Student: The target is a DUF493 domain-containing protein from a Lentisphaerota bacterium, possibly just one domain of it.

Target sequence: MQPFAIDEAEVYPATHHFRIIITAGSASRGAIEALLADFTVASPLQAGHASAGGRYQSLQVAVHLPCRADHLRLDQALRAIKGVRILL

Starting nanobody sequence: QVQLVEYGGGSVQAGGYLRLSCVASGSLSRYLIMGWYRQAPGKERELVASIFINGNTDYADSVKGRFTISRDNAKNTVYLQMNSLKPEDTAVYYCAAEKIEGFGEQYWGQGTQVTVSS

Computed backbone of the complex, before any changes:
Amino acid sequence: MQPFAIDEAEVYPATHHFRIIITAGSASRGAIEALLADFTVASPLQAGHASAGGRYQSLQVAVHLPCRADHLRLDQALRAIKGVRILL
Amino acid sequence: QVQLVEYGGGSVQAGGYLRLSCVASGSLSRYLIMGWYRQAPGKERELVASIFINGNTDYADSVKGRFTISRDNAKNTVYLQMNSLKPEDTAVYYCAAEKIEGFGEQYWGQGTQVTVSS
């Protein structure tokens, strides 16, 4: 039996580390926390370094993702939050 | 080693336009954020516009609708198109960048003068 793209079975389940750059002081941190309530969080959302000048804030979180569909759903939802400037 | 060099400054009449260029050493893919700051005499340096590696942009309220930041990856260059210039836009304009690795460390060009006369 020749598989198929089986990359998902070799990649998932996995813990994925997200680095999220938001506008500092925006409501986006709260929105991210609300979104993450629907996922299994392996390491809680934490603030990292701010940009020089303080306009942007790095946030980091680790999330357990059972499958690619959950990964894509989280990725898309994070990118849709207004104060999120880039997802790494 | 990061080097940023600004071009395109000069003097124009109010209502005019200028285009600033910032040529970076190496590929623009090294930088998470690039941007333009300005400093007028007696004022603190302020952010004018920023562009992220994903193409997202931010602008100071005072320049929204008049200024556009953009990039050309093939030329390792970031641009600031400045339209409808006002005397209040008179300042030294600086290019700045922050790398993907080492976020929080900011690199600067030497600046280019923009003067807008009435």

Tutor: The effect of each replacement is inferred from a modelled complex, so structures and outcomes alike are computed rather than measured.

Student: Numbering sequentially along each chain, what does N to F at position 54 of the binder do?

Tutor: The modelled interface deteriorates. N54, in CDR2, hydrogen-bonds to the backbone of the target's R85 and rests against its I86. Phenylalanine cannot make that bond, which may be why this candidate has no reliable placement.

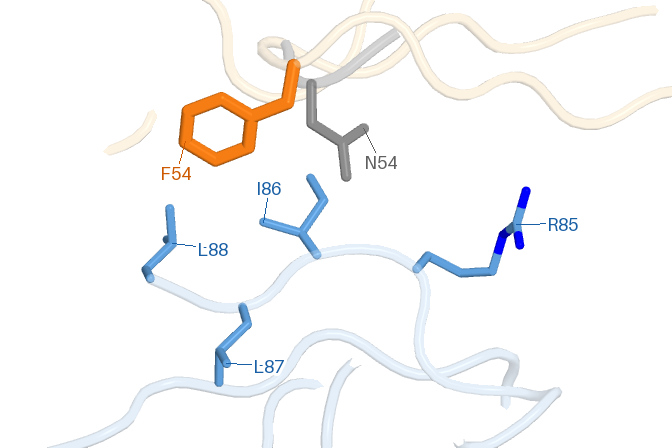
N to F at position 54 near the target's R85 and I86, with the old side chain gray, the new one orange and target residues blue. The close-ups each come from a single predicted structure, whose polar contacts are dashed; the text goes by what most predictions agree on, which may be fewer bonds.

Student: What about Y to S at position 59 with G to L at position 104?

Tutor: That pair comes out far behind in the prediction. Originally, Y59 in CDR2 only grazes the target's R55, and G104 in CDR3 its A50. The candidate's arrangement is uncertain, and such faint contacts explain little. Replacing glycine could restrict the loop, but either replacement may be responsible.

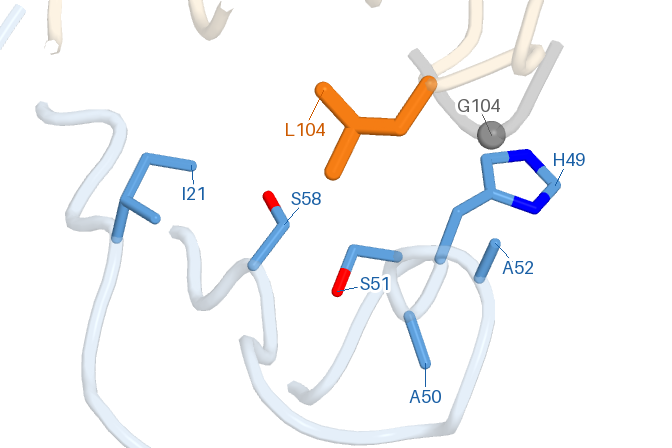
G to L at position 104, with the target's H49, A50 and S51.

Student: And D to Y at position 58, together with Q to I at position 106?

Tutor: The modelled interface deteriorates sharply. D58 in CDR2 forms a salt bridge with the target's R85, and both touches and hydrogen-bonds to its Y56. Q106 in CDR3 leans on the target's A52. No dependable complex emerges afterwards. Losing the charge is a plausible cause, though the replacements are not separated.

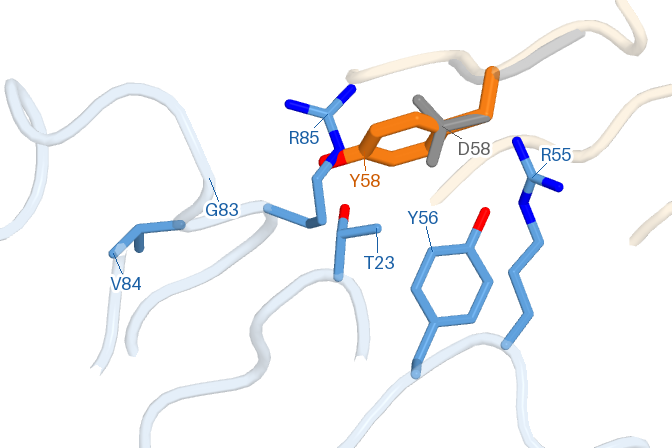
D to Y at position 58, overlaid on the earlier pose, near the target's R55, Y56 and R85.

Student: How does L to Y at position 32 fare with D to F at position 58?

Tutor: It falls far behind the running best in the prediction. L32, in CDR1, sits against a hydrophobic patch made of the target's I21, I86 and L88. Tyrosine might crowd it, while phenylalanine gives up the salt bridge at 58. With the binder's position now unclear, neither explanation can be singled out.

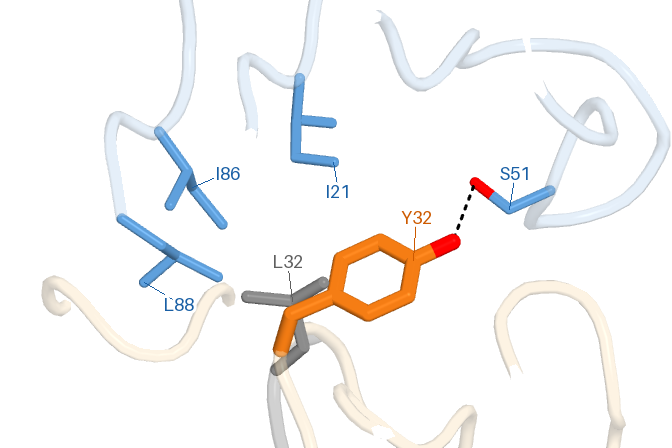
L to Y at position 32, with the target's I21, I86 and L88.

Student: Suppose D to F at position 58 comes with G to A at position 104?

Tutor: Again the modelled interface deteriorates greatly, and the docking is unreliable. Alanine adds only a methyl group near the target's A50, whereas phenylalanine removes the carboxylate serving its Y56 and R85. That makes 58 the likelier culprit, although glycine's flexibility could matter too.

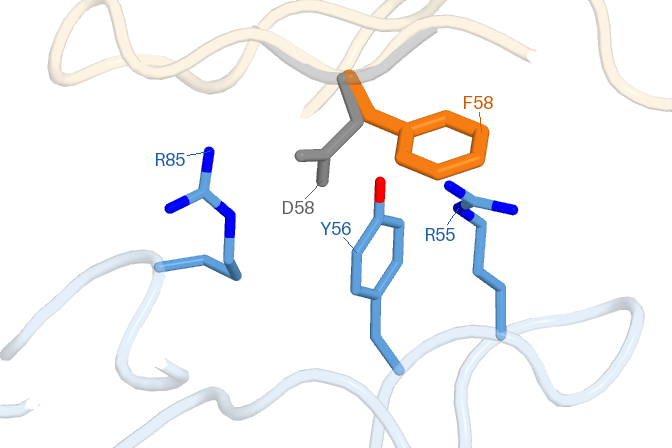
D to F at position 58, overlaid on the earlier pose, beside the target's Y56 and R85.

Student: What happens with F to H at position 52?

Tutor: This candidate comes out a long way behind in the prediction. F52, in CDR2, lies against the target's Y56, R85 and I86, and with histidine the complex is poorly defined. The site seems to favor a larger, more hydrophobic ring.

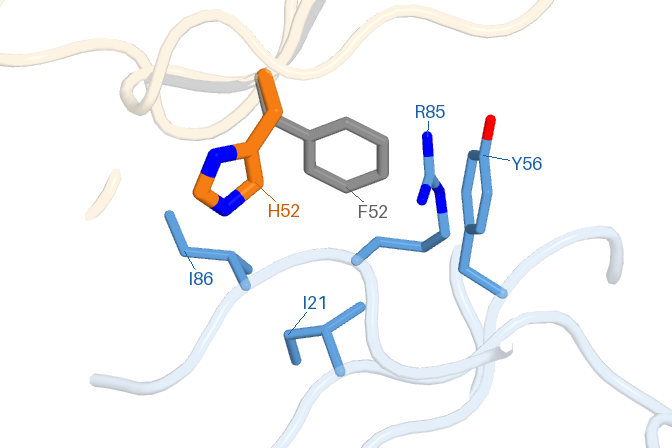
F to H at position 52, overlaid on the earlier pose, among the target's I21, Y56, R85 and I86.

Student: And E to Y at position 98?

Tutor: The modelled interface deteriorates severely. E98, in CDR3, touches S51 in a target loop and hydrogen-bonds to the backbone of the neighboring A52. Tyrosine yields no trustworthy arrangement, perhaps because a bulky neutral ring substitutes poorly for a carboxylate there.

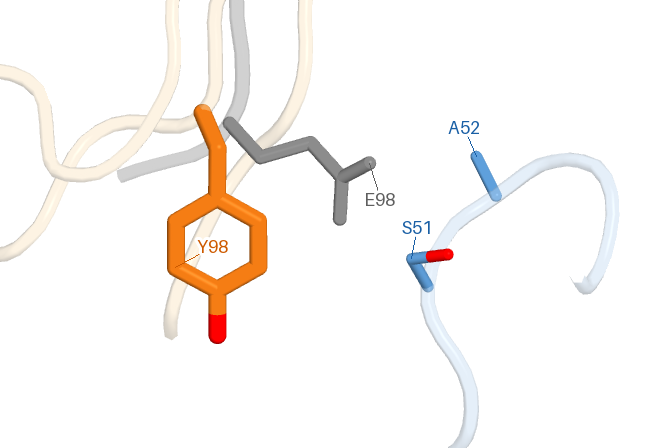
E to Y at position 98, overlaid on the earlier pose, by the target's S51 and A52.

Student: What about E to D at position 98?

Tutor: The modelled interface holds about level. Aspartate keeps the contact with S51 and the bond to A52, so a shorter acid appears to suffice. Elsewhere the binder's Y37, S50 and W108 gain packing against the target's G53, Y56 and A52 respectively, while N54 loses its contact with the target's I86. The starting design remains the running best.

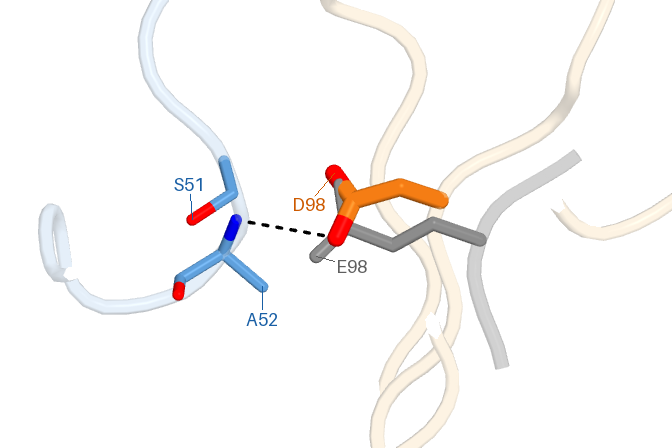
E to D at position 98, with the target's S51 and A52.

Student: How does N to L at position 56 turn out?

Tutor: It comes out behind in the prediction. The binder's N56, in CDR2, hydrogen-bonds to the backbone of the target's R85. Leucine still touches R85 but cannot form that bond, and nonpolar contact apparently fails to compensate.

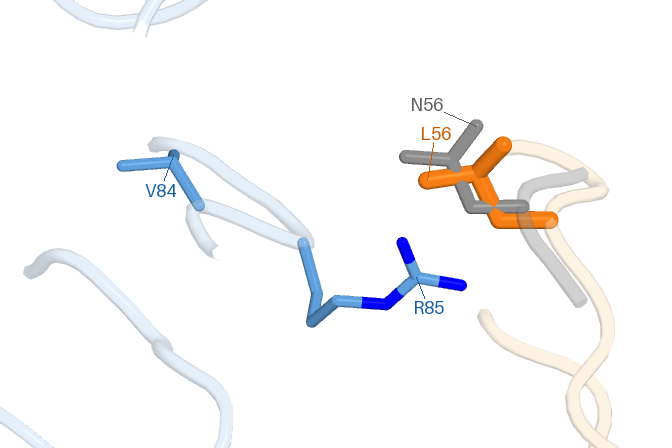
N to L at position 56, near the target's V84 and R85.

Student: And N to E at position 54?

Tutor: The modelled interface deteriorates drastically, leaving the binder without a settled position. Asparagine can donate a hydrogen bond to the backbone carbonyl of the target's R85, while the longer, charged glutamate cannot. Phenylalanine also lacks a side-chain donor, so both results suggest that this bond matters.

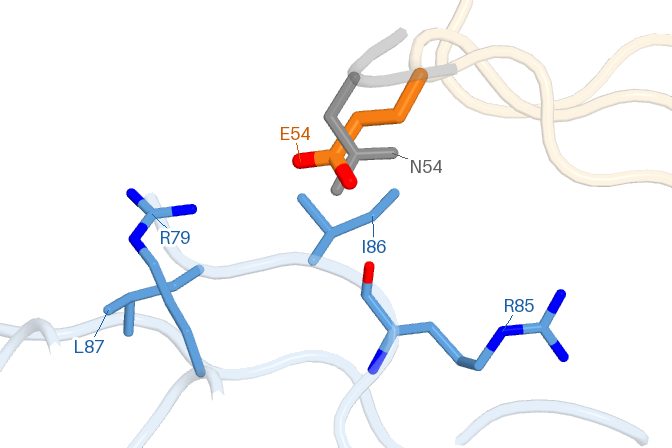
E replacing N at position 54, near the target's R79, R85 and I86.

Student: What does E to Q at position 98 do?

Tutor: It lands far behind in the prediction, with no credible placement at the target's S51 and A52. Glutamine has nearly glutamate's shape but no charge. Since aspartate is tolerated and tyrosine is not, the carboxylate seems to be what counts, perhaps as a stronger acceptor for a backbone NH.

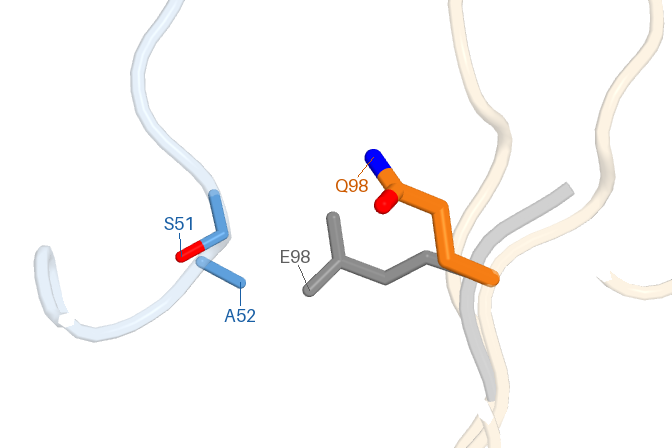
E to Q at position 98, overlaid on the earlier pose, beside the target's S51 and A52.

Student: How about Q to Y at position 106?

Tutor: The modelled interface deteriorates. Glutamine rests against the target's A52, and tyrosine keeps that contact while also reaching S51. The contacts don't explain the setback, but they show that touching more of the target need not help.

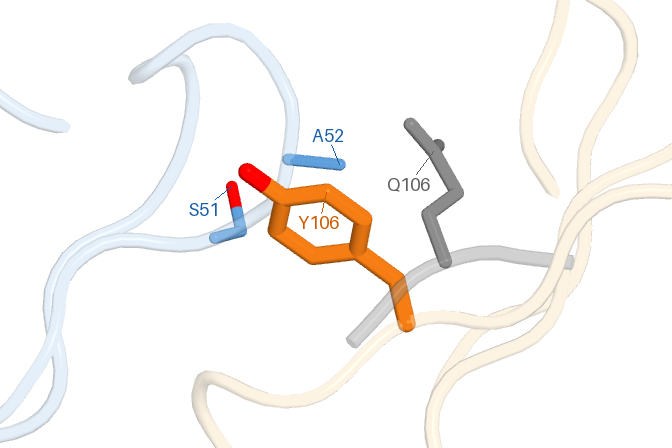
Q to Y at position 106, with the target's S51 and A52.

Student: And Y to N at position 59?

Tutor: That candidate comes out behind in the prediction. Both side chains merely brush the target's R55, so the contacts offer no reason. Tyrosine may help support the nanobody's own structure next to D58.

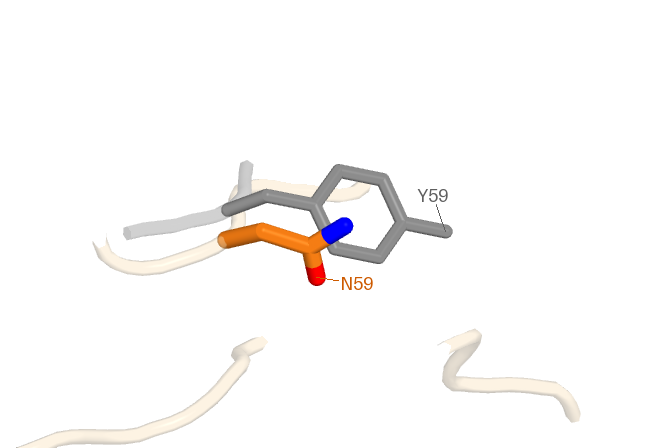
Y to N at position 59, with no target residue close enough to be drawn.

Student: What comes of D to W at position 58?

Tutor: The modelled interface deteriorates heavily, and the complex is no longer well defined. Here the replacement at 58 stands alone, so it is enough to do the damage. Tryptophan adds bulk and removes the charge, suggesting that the target's Y56 and R85 are better served by a compact acid.

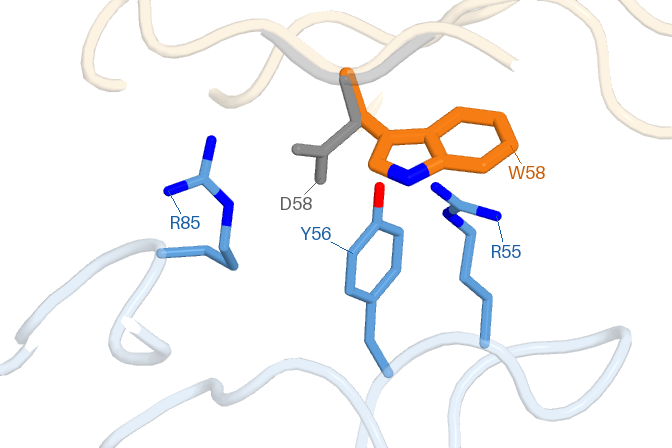
D to W at position 58, overlaid on the earlier pose, near the target's R55, Y56 and R85.

Student: What about I to L at position 33 with K to P at position 99?

Tutor: The modelled interface improves, and this candidate becomes the running best. In CDR1, L33 lies against the target's Y56 as isoleucine did. In CDR3, neither lysine nor proline at 99 makes lasting contact with the target. The binder's F52 gains contact with the target's I21 and E98 gains packing against A52, while F103 loses touch with H49. Leucine may fit better, or proline may steady the loop, but the credit cannot be divided.

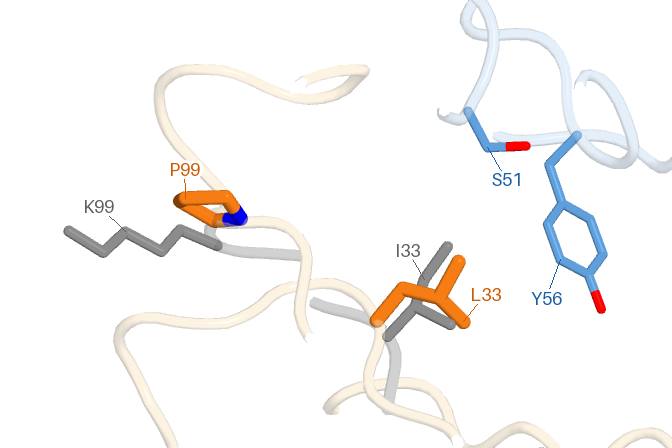
I to L at position 33 and K to P at position 99, with the target's S51 and Y56.

Student: On that running best, how does L to I at position 32 do with D to A at position 58?

Tutor: It comes out far behind in the prediction, with the docking in doubt. Isoleucine stays hydrophobic but branches closer to the backbone, possibly fitting the target's I21, I86 and L88 less well. Alanine gives up the polar bonds to Y56 and R85. Every candidate lacking D58 fares badly, though this pair does not isolate it.

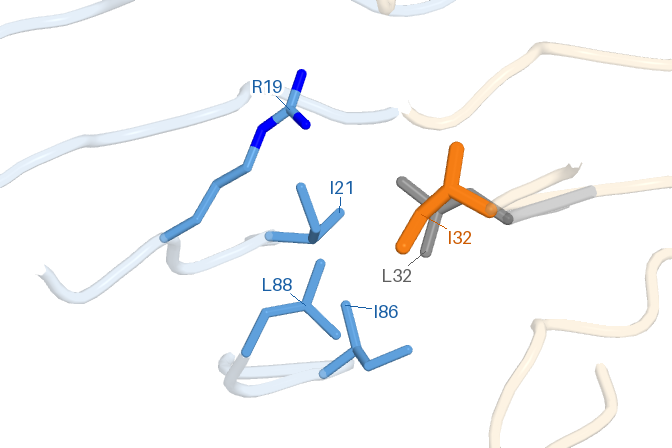
L to I at position 32, with the target's I21, I86 and L88.

Student: And I to L at position 53?

Tutor: This one comes out ahead in the prediction and becomes the running best, keeping L33 and P99. Either residue at this CDR2 position only skims the target's I86, so the contacts don't account for the gain. Leucine may better suit the loop between F52 and N54.

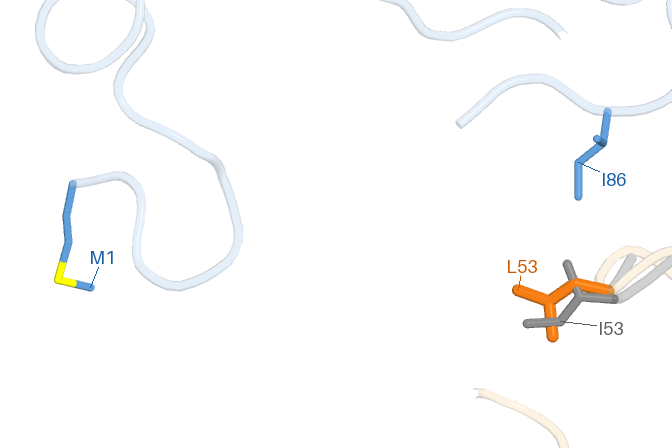
I to L at position 53, with the target's M1 and I86.

Student: Which design is best overall?

Tutor: The one carrying I to L at position 33, K to P at position 99 and I to L at position 53. It comes out far ahead of the start, with a confidently predicted interface.

Final sequence: QVQLVEYGGGSVQAGGYLRLSCVASGSLSRYLLMGWYRQAPGKERELVASIFLNGNTDYADSVKGRFTISRDNAKNTVYLQMNSLKPEDTAVYYCAAEPIEGFGEQYWGQGTQVTVSS

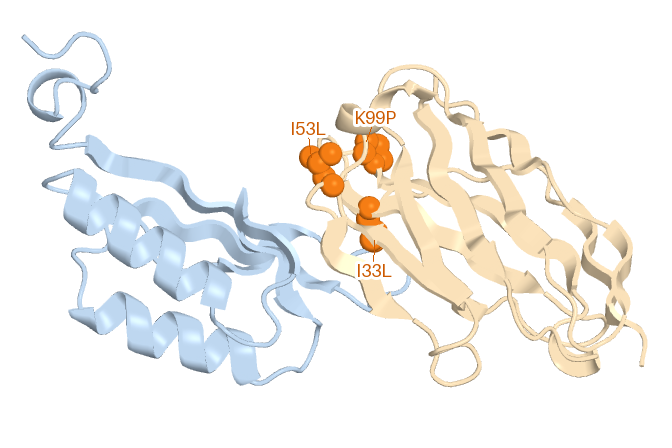
The final complex, with the target pale blue, the binder pale orange and side chains that differ from the start as orange spheres.

Student: So what does this target want from a binder?

Tutor: The predictions favor precise polar contacts beside hydrophobic packing. Around the target's R85 and Y56, they favor aspartate at binder position 58, asparagines at 54 and 56 for backbone hydrogen bonds, and phenylalanine at 52. At the target's S51 and A52, they favor an acid at 98, either glutamate or aspartate.

The binder's L32 covers the target's I21, I86 and L88, though it is never varied alone. Other contacts go untested: the binder's F103 against I21, A50, S51 and S58, its L47 against R55, and hydrogen bonds from its S50 to Y56, T57 to R85 and I100 to R19.

The predictions favor L33 and P99 as a pair, leucine at 53, and keeping Y59 and Q106. They argue against removing the charge at 58 or 98, giving up the hydrogen bonds at 54 or 56, making 52 more polar, or trading polar interface residues for large aromatic rings.